The starting design was a 77-residue minibinder modelled against a stress responsive protein from Flavobacteriaceae. Its first two helices lay across a helical face of the target, with helix 2 also reaching the neighbouring strands. All structures and binding outcomes here were predicted by computation, and none came from an assay.

Target sequence: METTEAACLGRFAHNVYFWFKEPNNEAHRQQMMASCRTLARESQYIQTVHIGTPALSDRDVVDDSFTFSWVVTFANAADQAAYQTEPVHLKFIEEASHLWEKVLVYDSEEINIP

Starting binder: SRPLTSEEAVALMAEELRAFYRELLERGAPNPRRALQDLTYEYGRIAARLRAQGASLEEMREAFRRIAAERVEEALR

Computed backbone of the complex, before any changes:
Amino acid sequence: METTEAACLGRFAHNVYFWFKEPNNEAHRQQMMASCRTLARESQYIQTVHIGTPALSDRDVVDDSFTFSWVVTFANAADQAAYQTEPVHLKFIEEASHLWEKVLVYDSEEINIP
Amino acid sequence: SRPLTSEEAVALMAEELRAFYRELLERGAPNPRRALQDLTYEYGRIAARLRAQGASLEEMREAFRRIAAERVEEALR
Repeated sequence: METTEAACLGRFAHNVYFWFKEPNNEAHRQQMMASCRTLARESQYIQTVHIGTPALSDRDVVDDSFTFSWVVTFANAADQAAYQTEPVHLKFIEEASHLWEKVLVYDSEEINIP
Repeated sequence: SRPLTSEEAVALMAEELRAFYRELLERGAPNPRRALQDLTYEYGRIAARLRAQGASLEEMREAFRRIAAERVEEALR
């Protein structure tokens, strides 16, 4: 099978969306960005990362109500579980969890495409 | 007792979450990763609150273990 840049993304996607208590608080947004950058840089298990804000849309199917997105990939489910207990991830949760009121997580595994 | 540091809280969370996940795997929980993920977020909120209240390490450990025991039983249903 041919290899592409996309084939290096890892087979387990962990997509997290955060709704902040005070979404327009600039200090809170700066804290989140800094904490996410640290987590992305220091995790031993993350293969790819996208830290984002909503791309606004008039389309009803596009849910652009979140404050931040954290879209990461891992090699497999075991690596995602190891990431959950990684000290840098727990520090992220401990220092940033007061910022959000709601979190939504979508975990998915790459399908086998012949 | 003295206030907990972030580093002490993080170390305790890691210890307790790893024990929780190990137990779920040993007992055949049907969705152990979801249970781990949910508890991780719950522990983060609890740790932040207890540190703000000046809780000791042992008070935090007791809180974590009590909640983890409940979440093990929920995860096995």

On binder helix 1, Val10, Met13 and Leu17 gathered around the target's Leu90. On helix 2, Leu36 and Tyr41 covered surfaces around target Ala81 and Ile93, while Arg33 and Arg51 formed salt bridges with target Asp107 and Glu94, respectively. Every mutation below was made in the binder, with this design as the first lead.

## Variant 1: position 14

The mutation p.Ala14Leu enlarged a helix 1 residue that only grazed target Thr85 and Leu90. Predicted binding was reduced. Leucine packed against both, but binder Arg18 and Thr40 lost hydrogen bonds to the target, suggesting that the extra bulk disturbed the surrounding fit.

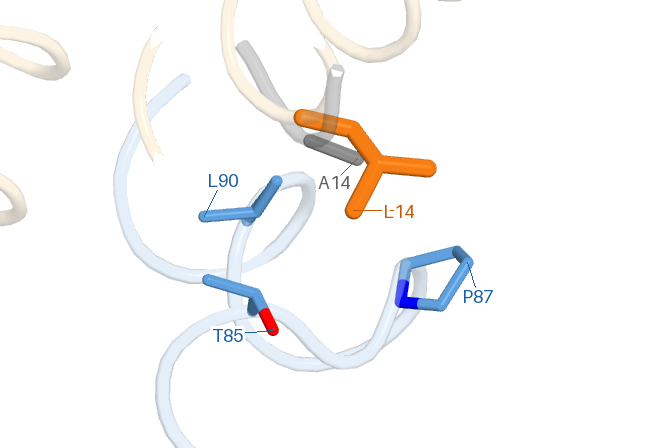
The p.Ala14Leu site, with the old side chain gray, the new one orange, and target Thr85, Pro87 and Leu90 blue. Only one of the repeated predictions is pictured each time, with dashes for its possible hydrogen bonds; a bond that most other predictions lack is treated as absent in the text.

## Variant 2: positions 13 and 51

In p.Met13Arg/p.Arg51Phe, the methionine had rested on target Leu90 and Glu94, and the arginine had paired with Glu94. The combination was predicted to destabilize the complex severely, and no reliable binding arrangement emerged. Placing a charge against leucine and removing a salt bridge could each have contributed.

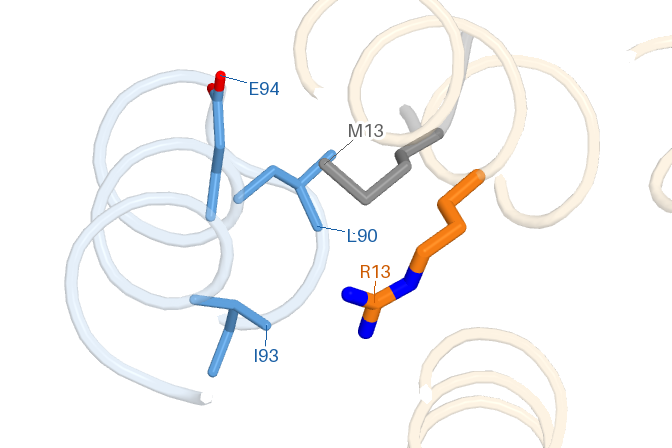
The p.Met13Arg site beside target Leu90, Ile93 and Glu94.

## Variant 3: positions 6, 27 and 45

Before p.Ser6Arg/p.Arg27Glu/p.Arg45Gly, Ser6 hydrogen-bonded to target Lys91 and Glu94, Arg27 had no lasting contact, and Arg45 brushed target Ser97. Predicted binding fell. The binder shifted, bringing its Tyr43 onto target Leu90 and Glu94 as Val10 disengaged, and none of the new residues held a contact. Glycine, being flexible, may have loosened helix 2.

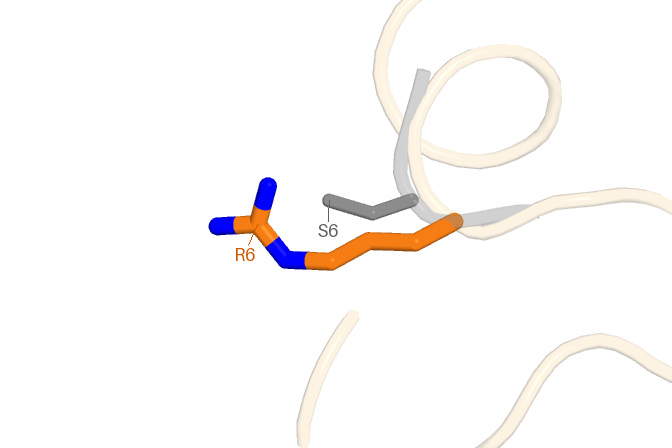
The p.Ser6Arg site, with the binders superimposed.

## Variant 4: positions 3, 10 and 28

The mutations p.Pro3Arg/p.Val10Thr/p.Gly28Pro changed two loop residues outside the interface and a valine nestled against target Pro87, Leu90 and Lys91. They were predicted to destabilize the complex. The binder moved, leaving all three new residues without steady partners. Threonine's hydroxyl may have suited this nonpolar patch poorly, although the proline changes could also have altered the backbone.

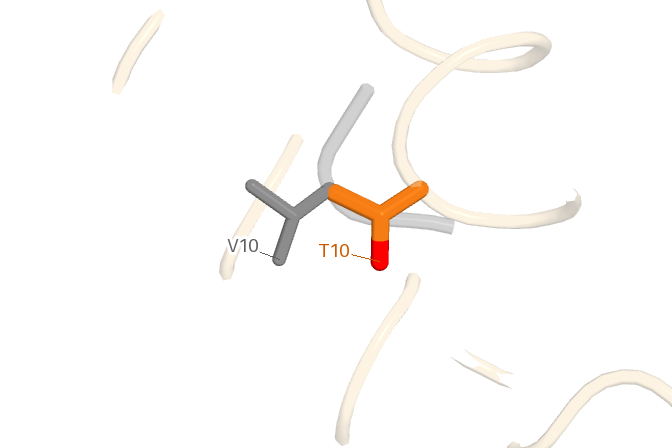
The p.Val10Thr site in an overlay of the binders.

## Variant 5: positions 18, 33 and 45

Three arginines were replaced in p.Arg18Tyr/p.Arg33Met/p.Arg45Tyr. Arg18 had hydrogen-bonded to the backbone of target Thr85, Arg33 had met target Phe12, Ala77 and Asp107, and Arg45 had skimmed target Ser97. Predicted binding was reduced. Tyr18 found no stable partner, Met33 touched target Ala81, and Tyr45 made a backbone hydrogen bond to Ser97. These probably failed to replace the lost Thr85 bond and Asp107 salt bridge.

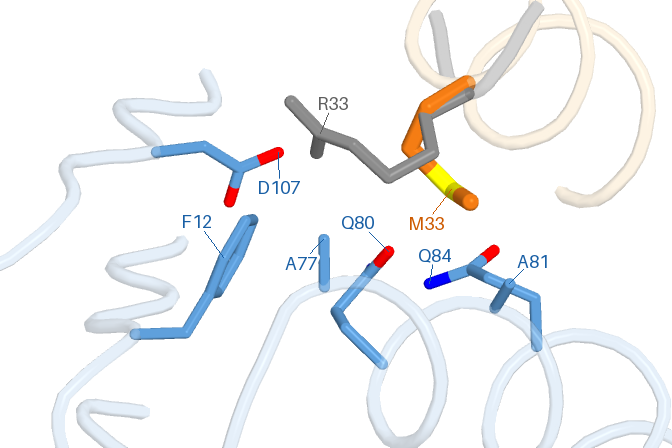
The p.Arg33Met site with target Phe12, Ala77, Ala81 and Asp107.

## Variant 6: positions 10, 21 and 51

With p.Val10Leu/p.Tyr21Arg/p.Arg51Met, the changes fell on the valine beside target Leu90, the tyrosine on target Ala81 and the arginine paired with target Glu94. Predicted binding dropped sharply. The binder could not be placed with confidence, so the cause remained uncertain, though variant 2 had also removed the Arg51 salt bridge.

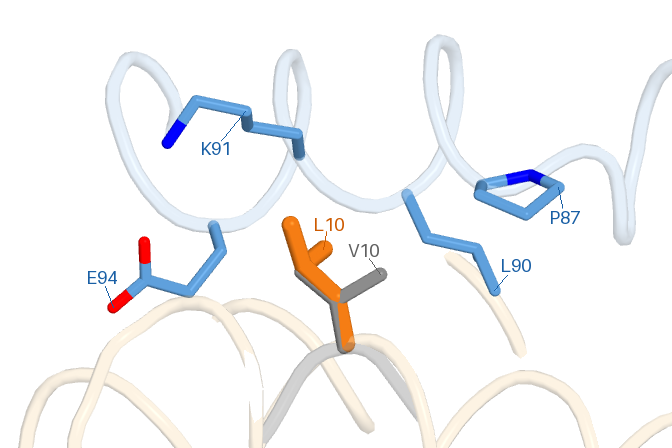
The p.Val10Leu site overlaid on the lead's pose, near target Pro87, Leu90, Lys91 and Glu94.

## Variant 7: position 21

The single mutation p.Tyr21Phe removed the hydroxyl from a helix 1 ring lying against target Ala81. It was predicted to destabilize the complex greatly. The binder shifted, Phe21 made no steady contact, and Ser6 lost its hydrogen bonds to the target. The hydroxyl appeared to matter, but the contacts did not explain why.

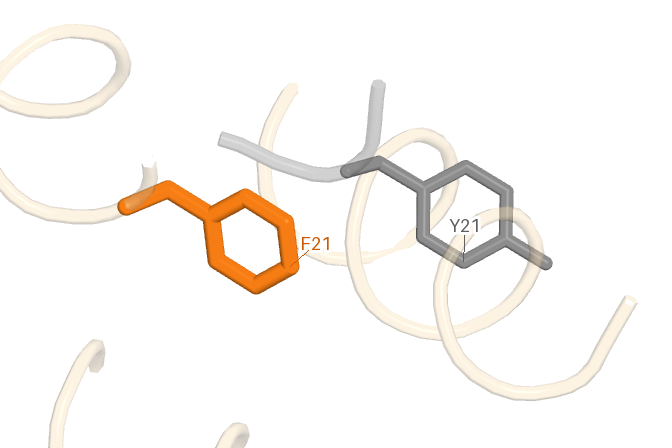
The p.Tyr21Phe site, with the binders superimposed.

## Variant 8: position 45

Here p.Arg45Tyr was tested alone, replacing the helix 2 arginine that scarcely reached target Ser97. Predicted binding improved, and this variant became the current lead. Tyrosine lay against target Ser97 and Trp100 and hydrogen-bonded to the latter, so its ring and polar tip apparently suited this surface. The decline in variant 5 therefore probably involved its other mutations.

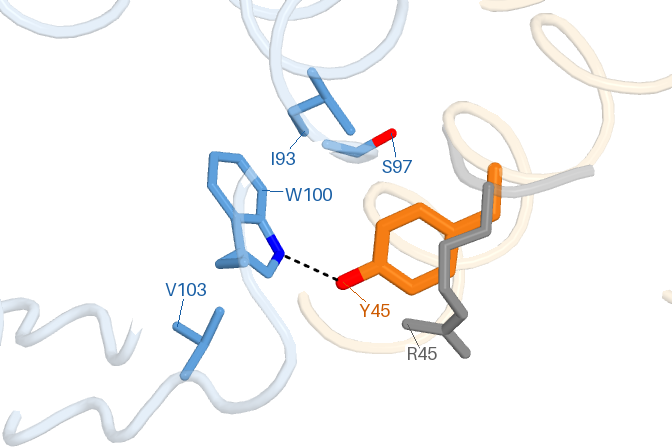
The p.Arg45Tyr site with target Ile93, Ser97, Trp100 and Val103.

## Variant 9: positions 6, 18 and 41

The set p.Ser6Arg/p.Arg18Lys/p.Tyr41Met altered the serine bonded to target Lys91 and Glu94, the arginine on target Thr85, and the tyrosine covering target Ile93, Trp100 and Val103. Predicted binding was essentially unchanged, and the current lead stayed. Arg6 formed salt bridges with target Glu94 and Glu95, Met41 kept the tyrosine's partners, and Lys18 touched Thr85 without hydrogen bonding. Gains and losses may have cancelled.

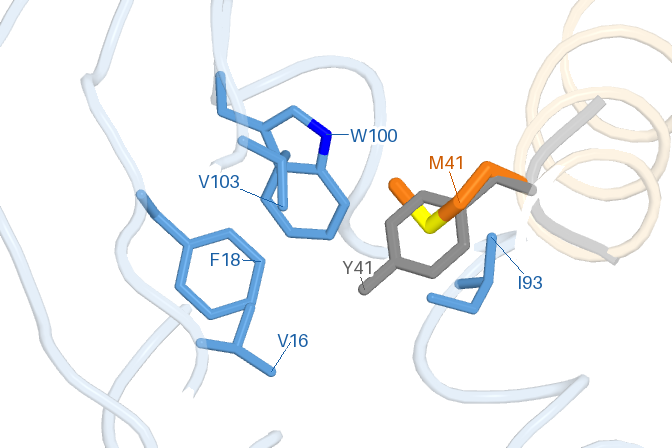
The p.Tyr41Met site facing target Val16, Phe18, Ile93, Trp100 and Val103.

## Variant 10: positions 10 and 21

In p.Val10Arg/p.Tyr21Phe, the old residues had contacted the target's Leu90 patch and Ala81, respectively. A large reduction in predicted binding followed. Arg10 paired with target Glu94 and Phe21 stayed on Ala81, but binder Leu17 left Leu90. Since p.Tyr21Phe had been damaging alone, the arginine's own effect was unclear.

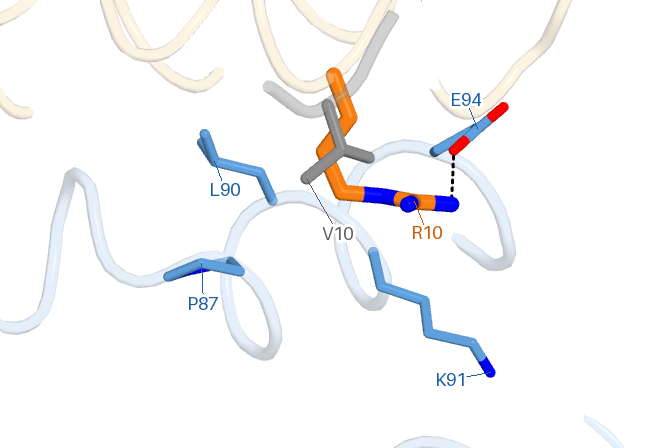
The p.Val10Arg site near target Pro87, Leu90, Lys91 and Glu94.

## Variant 11: positions 10, 13 and 40

The mutations p.Val10Met/p.Met13Tyr/p.Thr40Tyr enlarged three residues around target Leu90. Val10 and Met13 had packed against it, while Thr40 lightly met it and target Gln84, His89 and Ile93. The complex was predicted to be strongly destabilized, with no dependable pose. Crowding at the centre of the interface was a plausible cause.

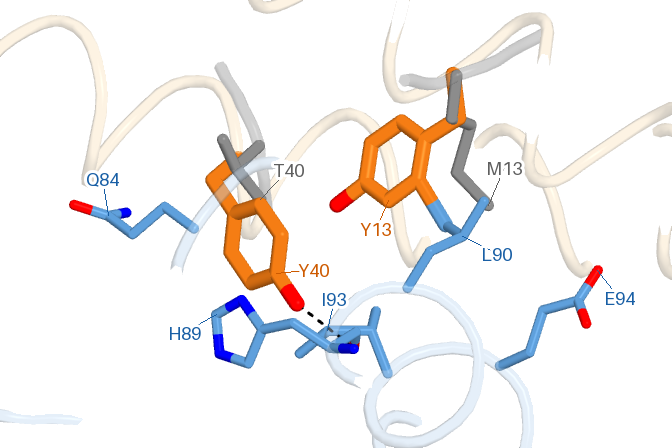
The p.Thr40Tyr and p.Met13Tyr sites around target Gln84, His89, Leu90, Ile93 and Glu94.

## Variant 12: positions 14 and 45

The pair p.Ala14Thr/p.Tyr45Met replaced the alanine close to target Thr85 and Leu90 and the tyrosine on target Ser97 and Trp100. It was predicted to stabilize the complex, and both mutations entered the current lead. Thr14 packed against Leu90 and binder Val10 reached target Glu94, whereas Met45 merely brushed Ser97. Threonine may have filled space too tight for leucine, but neither mutation was tested alone.

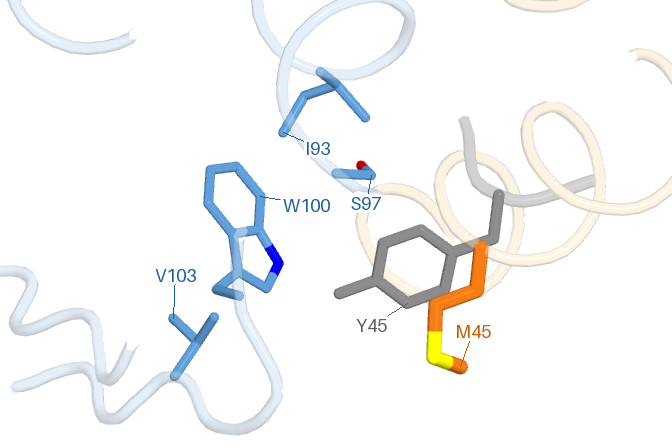
The p.Tyr45Met site with target Ile93, Ser97, Trp100 and Val103.

## Variant 13: positions 6, 41 and 45

Before p.Ser6Arg/p.Tyr41Met/p.Met45Tyr, Ser6 bonded to target Glu94, Tyr41 covered target Ile93, Trp100 and Val103, and Met45 grazed target Ser97. Predicted binding was greatly reduced. The binder moved, Met41 lost Val103, and neither Arg6 nor Tyr45 held a contact. Losing the ring at position 41 may have contributed, yet variant 9 had tolerated all three residues, so any such effect depended on the surrounding sequence.

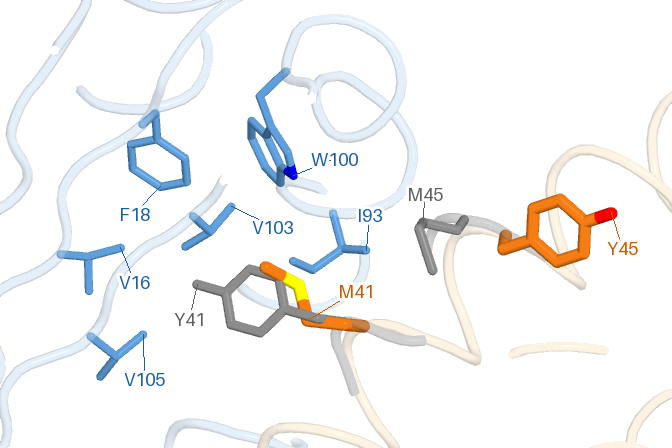
The p.Tyr41Met and p.Met45Tyr sites near target Ile93, Trp100 and Val103.

## Variant 14: positions 18, 33 and 37

The set p.Arg18Lys/p.Arg33Lys/p.Gln37Glu changed the arginine on target Thr85 and two helix 2 residues that both engaged target Gln80 and Asp107. It was predicted to destabilize the complex severely. Lys18 lacked the Thr85 backbone bond, and although Lys33 and Glu37 still bonded to Gln80, the salt bridge was gone. Glu37 also put a negative charge beside Asp107, probably turning attraction into repulsion.

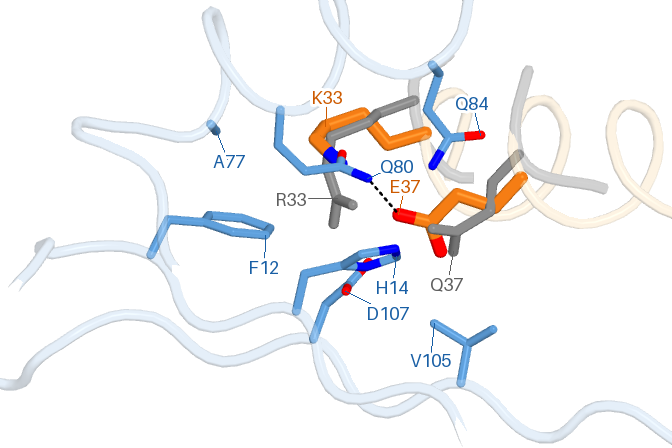
The p.Arg33Lys and p.Gln37Glu sites with target Phe12, Gln80, Gln84 and Asp107.

## Variant 15: positions 6, 40 and 45

In p.Ser6Arg/p.Thr40Val/p.Met45Tyr, the serine had hydrogen-bonded to target Glu94, the threonine to target Gln84, and the methionine had skimmed target Ser97. Predicted binding was improved, making this the current lead. Arg6 paired with target Glu94 and Glu95, Val40 packed against target Gln84 and Leu90, and Tyr45 regained its hydrogen bond to target Trp100. Valine, shaped like threonine but nonpolar, plausibly suited Leu90. Variant 13 differed only at positions 40 and 41, pointing to Val40, Tyr41 or both as the reason for the contrast.

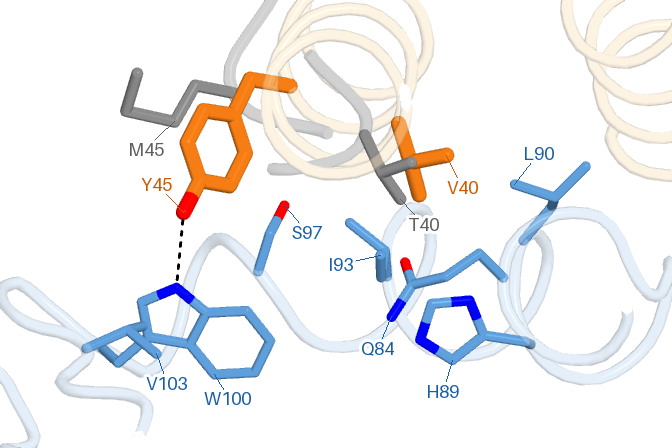
The p.Thr40Val and p.Met45Tyr sites with target Gln84, Leu90, Ser97 and Trp100.

## Variant 16: position 37

The mutation p.Gln37Trp replaced a glutamine hydrogen-bonded to target Gln80. Predicted binding fell steeply. Tryptophan reached target His14, Gln84 and Val105, but the hydrogen bond disappeared and binder Leu36 left target Ala81. The large ring probably fitted poorly in this partly polar site.

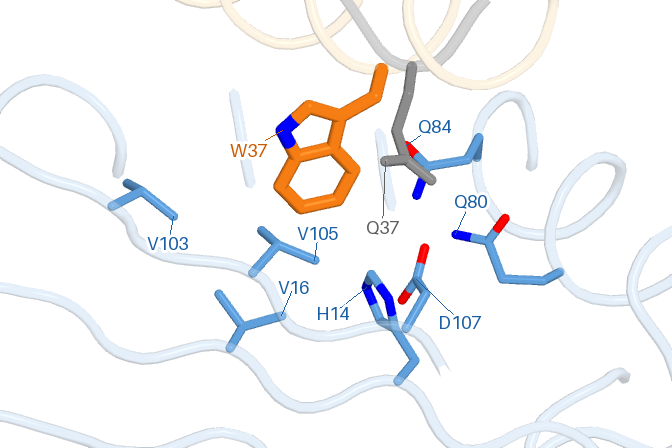
The p.Gln37Trp site among target His14, Gln80, Gln84, Val105 and Asp107.

## What the predictions favored

Variant 15 was the best design overall. It carried p.Ser6Arg/p.Ala14Thr/p.Thr40Val/p.Arg45Tyr relative to the start, with greatly improved predicted binding and a confidently modelled interface.

Final binder: SRPLTREEAVALMTEELRAFYRELLERGAPNPRRALQDLVYEYGYIAARLRAQGASLEEMREAFRRIAAERVEEALR

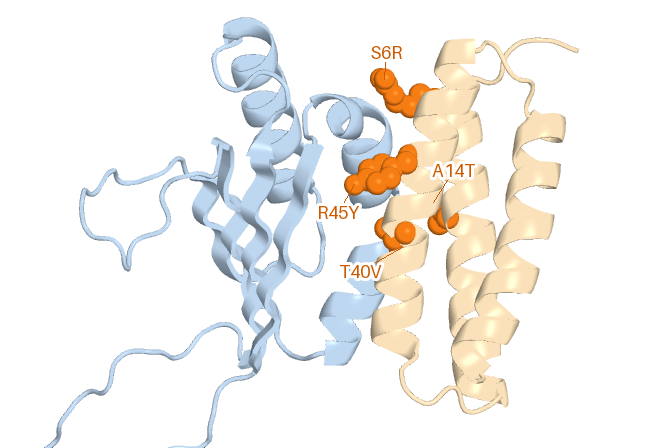
The final complex, with the target pale blue, the binder pale orange and side chains differing from the start as orange spheres.

The predictions favored a nonpolar centre of modest bulk around target Leu90, supplied by binder Val10, Met13, Leu17 and Val40, with a small Thr14 beside target Pro87. Binder Tyr21 and Leu36 covered target Ala81, Tyr41 met target Ile93 and Val103, and Tyr45 engaged target Trp100, though methionine at position 45 also served in one lead.

Around this centre, they favored arginines: binder Arg6 and Arg51 at the target's Glu94 and Glu95 patch, Arg33 at Asp107, and Arg18 hydrogen-bonding to Thr85. Arg6 and Tyr45 made their contacts only in some combinations. Binder position 37 suited a neutral, polar glutamine.

The clearest things to avoid were removing the binder's Tyr21 hydroxyl and placing leucine at position 14 or tryptophan at 37. Combined mutations also argued, less directly, against crowding or adding charge around target Leu90, giving up the salt bridges, and setting an acid beside target Asp107.